# A minibinder's interface with UPF0102 protein DNO_0639

The target was DNO_0639 from Cardiobacteriaceae, or possibly one domain of it: MKFPMNNKKMTTKKRGQYGELLAADYLTAHGLNIVAKNVYSRYGEIDLIAQDDRVLVFVEVRLRRAQALVSAAESITPEKLRRCYQSAQDYLQKNYAVPPDCRFDAVLITQYQTHHEIEWLKNVIF

The starting binder had 80 residues: MTYEEVERYVLSLGDAEVEALLRKVRAGSDEAADEFLDRFGLHPGYDEDRPLERRRKLAREVLALVLEDVRARRRARRAR

The site centred on a target helix bearing Lys14, Arg15, Gln17, Tyr18, Leu21 and Asp25, beside a stretch from Gln111 to His116. The binder met it with its N-terminus, helix 1, helix 4 and the loop before helix 4.

All structures and binding effects here were computed, not observed. Each variant was built on and compared with the reference, meaning the best design so far.

## Helix 4 and the target's helical face

The variant with Tyr3 to Trp, Leu58 to Ile and Leu65 to Met, set against the starting reference, was predicted to be a much weaker binder. Tyr3 had rested on target Lys14, Arg15 and Tyr18, and both leucines on target Leu21. The variant could not be placed reliably. These mutations kept their chemical class, so shape may have mattered, though none was tested alone.

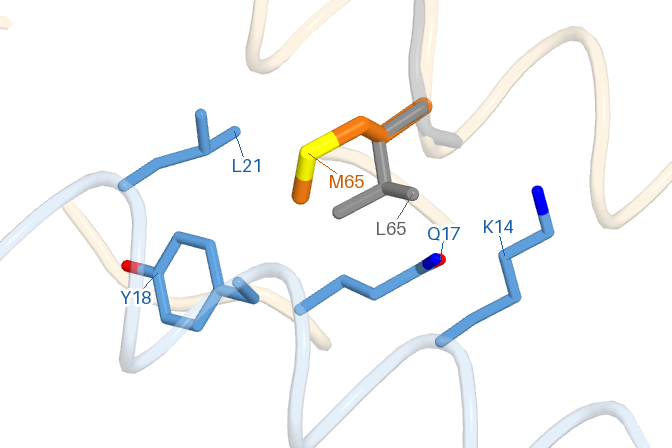
Leu65 to Met overlaid on the reference pose, old side chain gray and new orange, with target Lys14, Gln17, Tyr18 and Leu21 blue. Only one of the repeated predictions is pictured each time, with dashes for its possible hydrogen bonds; only those that persist from model to model count as bonds in the text.

Engineered into the reference, His43 to Ser and Leu65 to Asn greatly loosened predicted binding. His43, in the loop, had hydrogen-bonded to the backbone of target His116, while Leu65 had covered target Lys14, Gln17, Tyr18 and Leu21. The new contacts were uncertain, but a polar amide plausibly suited that largely nonpolar patch poorly.

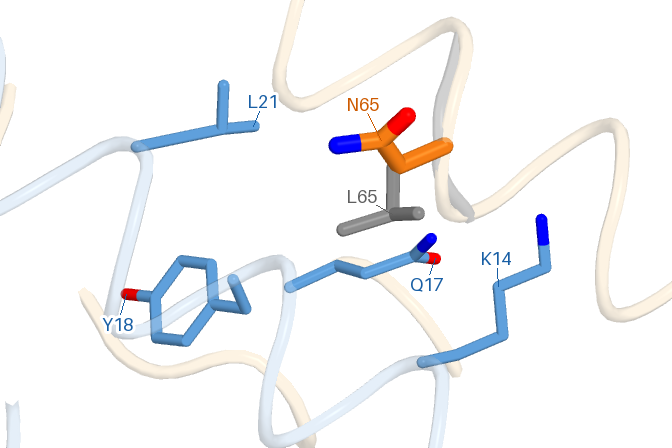
Leu65 to Asn overlaid on the reference pose, with target Lys14, Gln17, Tyr18 and Leu21.

Modelled binding by the variant with Arg50 to Asn, Glu61 to Val and Val62 to Trp trailed far behind the reference. Arg50 had formed a salt bridge with target Asp25; Glu61 had touched target Leu21, and Val62 target Tyr18. No dependable pose emerged, so crowding by the bulky tryptophan was only one possibility.

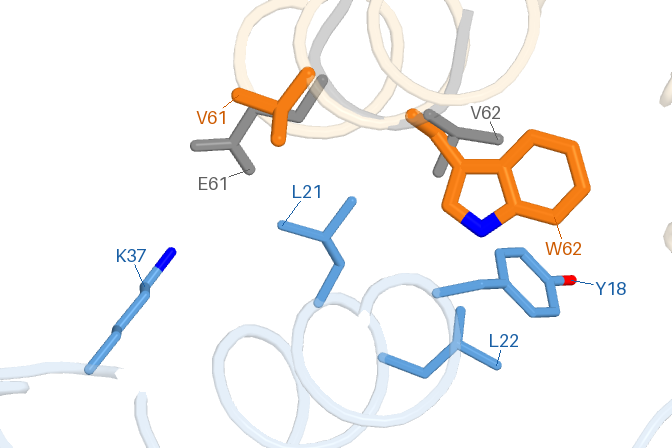
Val62 to Trp and Glu61 to Val overlaid on the reference pose, near target Tyr18 and Leu21.

## The N-terminus and the flanking contacts

The variant with Met1 to Asn and Thr2 to Leu, set against the reference, was a far weaker predicted binder. Met1 had lain on target Tyr18 and made backbone hydrogen bonds to target Thr114 and His116, while Thr2 had met target Gln111 and Thr114. Placement became uncertain, perhaps because asparagine lacked methionine's nonpolar reach or leucine fitted its polar neighbours badly.

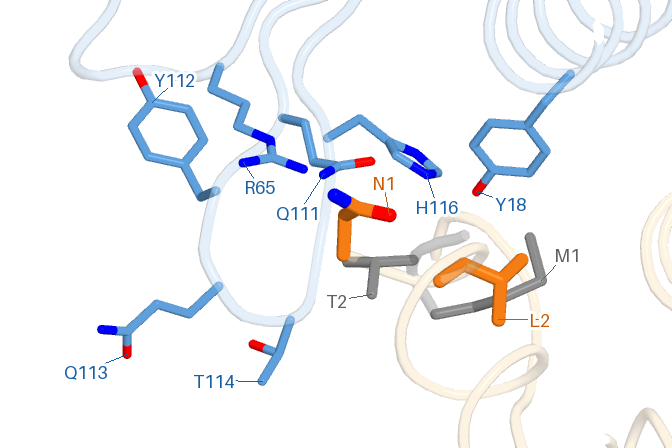
Met1 to Asn and Thr2 to Leu overlaid on the reference pose, near target Tyr18, Gln111 and Thr114.

Introduced into the reference, Met1 to Arg, Tyr46 to Leu and Leu65 to Gln sharply loosened computed binding, leaving the new contacts unresolved. Tyr46 had leaned from the loop onto target Tyr26. Met1 and Leu65 had both touched target Tyr18, so polar replacements may have cost that ring its hydrophobic cover.

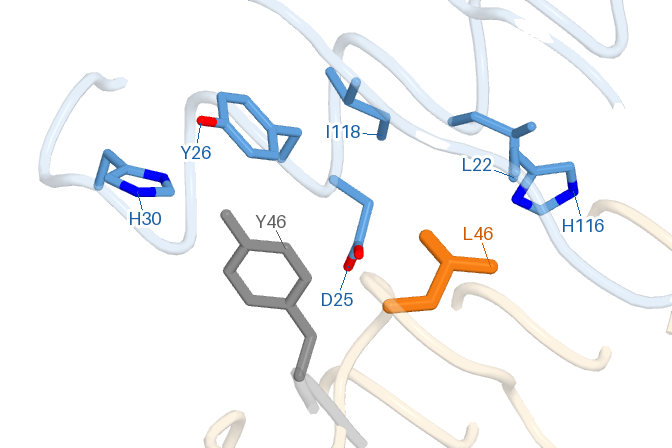
Tyr46 to Leu overlaid on the reference pose, near target Leu22, Asp25 and Tyr26.

Predicted binding by the variant with Glu5 to Lys, Tyr46 to Leu and Leu58 to Lys fell far below that of the reference. Glu5, in helix 1, had only grazed target Gln113 and Thr114, whereas Leu58 had sat against target Leu21 and Asp25. With no trustworthy pose, the lost aromatic ring and the charge replacing Leu58 were both candidate causes.

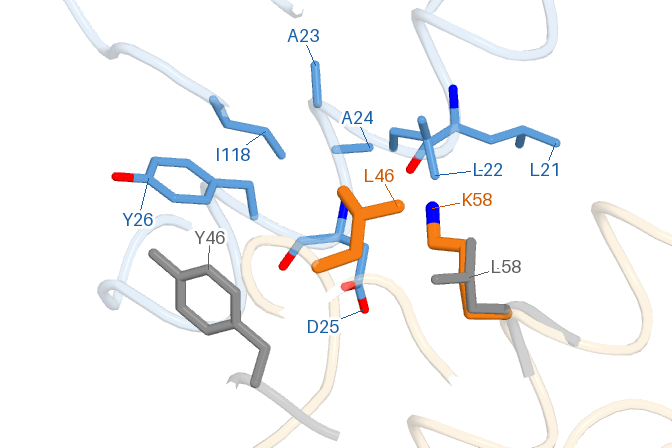
Tyr46 to Leu and Leu58 to Lys overlaid on the reference pose, near target Leu21, Asp25 and Tyr26.

The variant with Thr2 to Ser and Asp69 to Tyr was modelled as a much weaker binder than the reference, which remained the starting design. Serine lacked a methyl group where Thr2 had met target Gln111 and Thr114, and tyrosine removed a negative charge from helix 4 beside target Lys14. Either could have mattered, but the new arrangement was unclear.

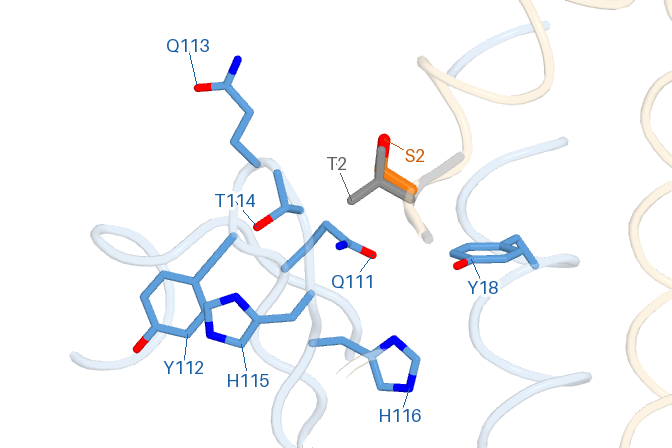
Thr2 to Ser, with target Gln111, Gln113 and Thr114.

## The loop before helix 4

Engineered into the reference, Pro44 to Ala and Asp49 to Pro tightened predicted binding. Neither original residue had touched the target consistently; Ala44 now just brushed target His116, and Pro49 made no lasting contact. The gains lay elsewhere: Met1 formed a backbone hydrogen bond with target Gln113, Thr2 settled against that same residue, and the Tyr3 backbone bonded to target Gln111. Because proline restricts the backbone, relocating it may have reshaped the loop and reseated the binder. Both mutations were carried into the new reference.

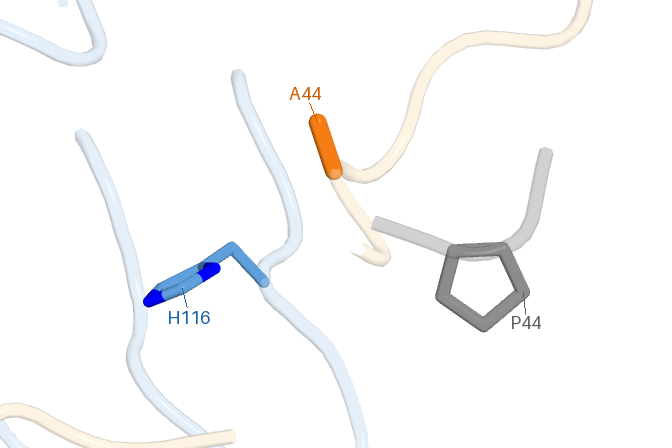
Pro44 to Ala beside target His116, with the previous binder overlaid on the new pose.

## The contacts around target Tyr18

Computed binding by the variant with Met1 to Arg, Glu5 to Gln and Leu58 to His lagged far behind this reference. Glu5 had only skimmed target Gln113, but Met1 and Leu58 had supplied nonpolar surface to target Tyr18 and Leu21, respectively. Their replacement seemed the likelier cause, although no reliable structure confirmed it.

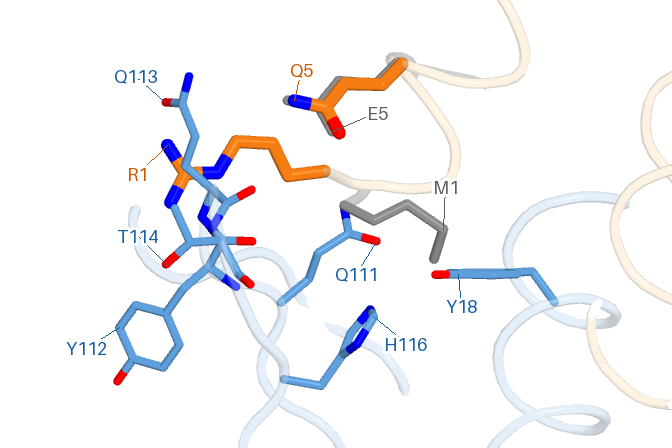
Met1 to Arg and Glu5 to Gln overlaid on the reference pose, near target Tyr18 and Gln113.

The variant with Met1 to Ile and Arg50 to Ile, set against the reference, was a much weaker predicted binder. Met1 had touched target Tyr18, and Arg50 target Asp25 and Ala29; neither isoleucine could be positioned with confidence. A branched side chain may have substituted poorly for flexible methionine, but the two effects were not separated.

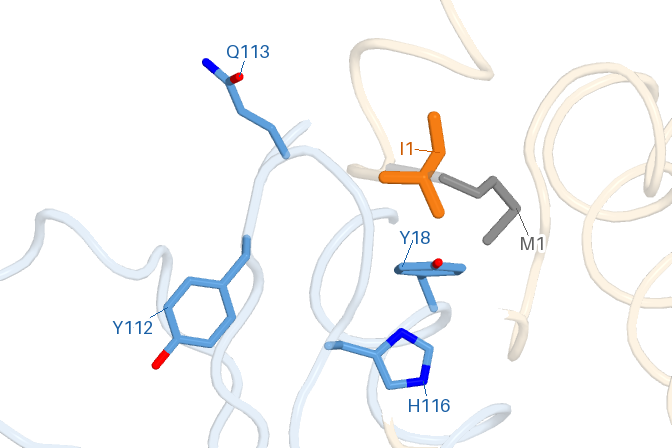
Met1 to Ile, with target Tyr18, Tyr112, Gln113 and His116.

Built into the reference, Tyr3 to Leu, Glu61 to Ile and Arg80 to Asp greatly loosened modelled binding and left the pose in doubt. Glu61 had met target Leu21, while the terminal Arg80 had no regular partner. Leucine perhaps could not span target Lys14, Arg15 and Tyr18 as the broad ring of Tyr3 had.

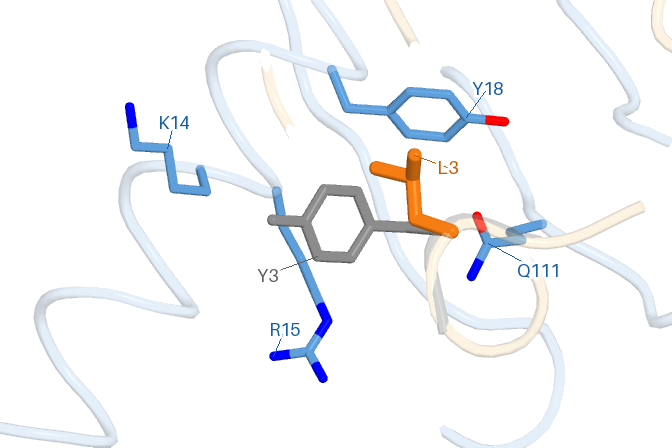
Tyr3 to Leu overlaid on the reference pose, with target Lys14, Arg15 and Tyr18.

Predicted binding by the variant with Tyr3 to Asp, Tyr46 to Leu and Leu58 to Lys trailed the reference by a wide margin. In this reference, Tyr46 had hydrogen-bonded to target Asp25, which a leucine side chain could not do. The other mutations put charges at packing positions. Any of these might explain why no convincing complex emerged.

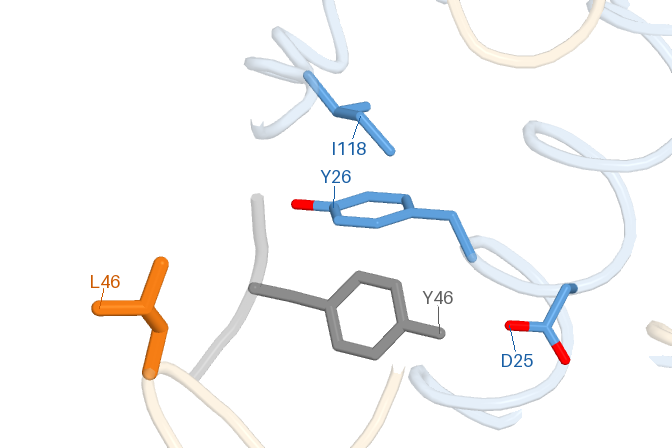
Tyr46 to Leu overlaid on the reference pose, with target Asp25, Tyr26 and Ile118.

## The surface around target Asp25

The variant with His43 to Tyr, Arg50 to Pro and Val66 to Ile, set against the reference, was predicted to be a much stronger binder. His43 had shared a backbone hydrogen bond with target His116; Tyr43 instead lay against target Asp25 and hydrogen-bonded to it. Pro50 only grazed that aspartate, giving up the salt bridge, and position 66 in helix 4 had no persistent target contact before or after.

Tyr46 gained packing and a hydrogen bond with target His116. The Met1 backbone lost its bond to target Gln113 and gained one to target Gln111, which Tyr3 and Glu4 no longer hydrogen-bonded. Tyr43 may have taken over the arginine's role while proline stiffened the loop, but the credit belonged to the set. All three mutations entered the reference.

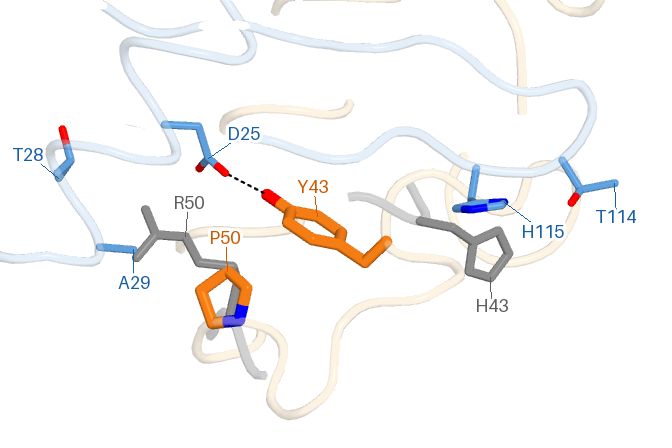
His43 to Tyr and Arg50 to Pro, with target Asp25, Thr28 and Ala29.

Engineered into this reference, Met1 to Thr and Leu58 to Tyr severely loosened predicted binding. Threonine offered less reach than methionine toward target Tyr18, and tyrosine needed more room than leucine against target Leu21 and Asp25. These size mismatches remained inferences, since the variant had no well-defined placement.

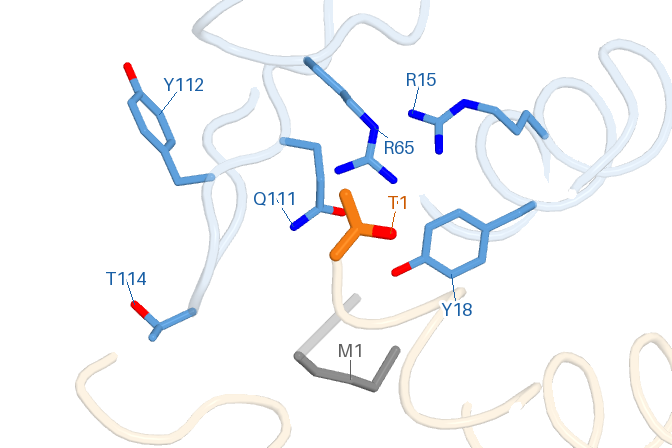
Met1 to Thr overlaid on the reference pose, near target Tyr18, Gln111 and Thr114.

Modelled binding by the variant with Tyr43 to His, Ala44 to Pro and Pro49 to Gly fell far short of the reference. Tyr43 had engaged target Asp25, Ala44 had lightly touched target Thr114 and His115, and Pro49 had no stable partner. The new contacts were uncertain, but undoing two retained mutations and adding flexible glycine plausibly disturbed the loop.

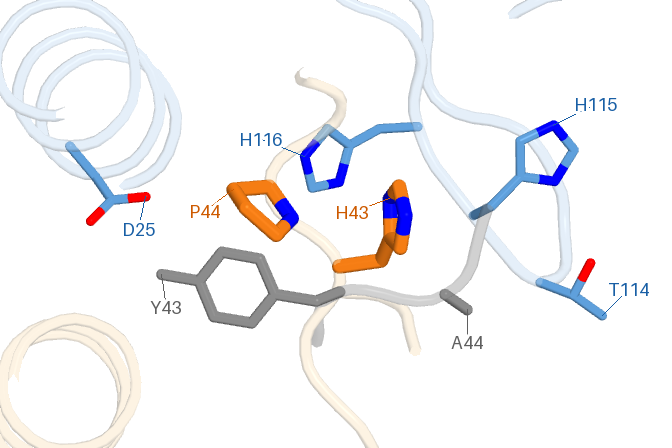
Ala44 to Pro and Tyr43 to His overlaid on the reference pose, near target Asp25, Thr114 and His115.

The variant with Glu5 to Ser, Pro50 to Asn and Glu61 to Phe was computed to be a far weaker binder than the reference. Glu5 and Pro50 had made only marginal contacts, while Glu61 had rested on target Leu21. Phenylalanine might have seemed a natural partner for leucine, but no credible pose resulted, and the contacts did not explain the loss.

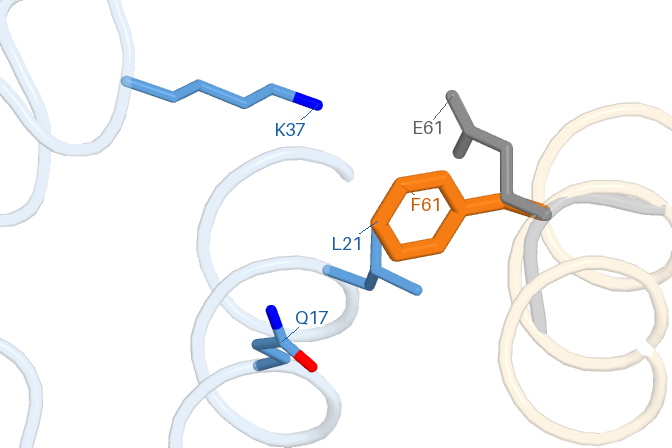
Glu61 to Phe overlaid on the reference pose, with target Gln17, Leu21 and Lys37.

## The whole interface

The best design carried Pro44 to Ala, Asp49 to Pro, His43 to Tyr, Arg50 to Pro and Val66 to Ile. It was predicted to bind far better than the start, with a confidently modelled interface.

Its sequence was: MTYEEVERYVLSLGDAEVEALLRKVRAGSDEAADEFLDRFGLYAGYDEPPPLERRRKLAREVLALILEDVRARRRARRAR

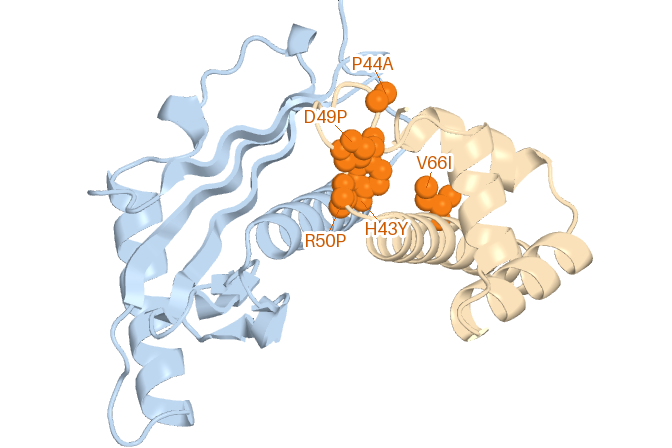
The final complex, with the target pale blue, the binder pale orange and side chains differing from the start as orange spheres.

The predictions favored nonpolar cover for target Tyr18 and Leu21: flexible Met1, aromatic Tyr3, and aliphatic Leu58, Val62 and Leu65. Around this core, small polar Thr2 met target Gln111 and Gln113, acidic Glu4 paired with target Arg15 and Arg65, and Arg54, Glu61 and Asp69 touched target Thr28, Leu21 and Lys14, respectively. In the binder's loop, they favored tyrosines at 43 and 46, able to both pack and hydrogen-bond with target Asp25 and His116, supported by Ala44 and prolines at 49 and 50.

Because mutations always came in groups, these preferences were tentative for any one position. Taken together, the predictions favored adjusting the loop while avoiding polar, charged or differently shaped replacements at binder positions 1, 3, 58 and 65, and hydrophobic replacements for Glu61.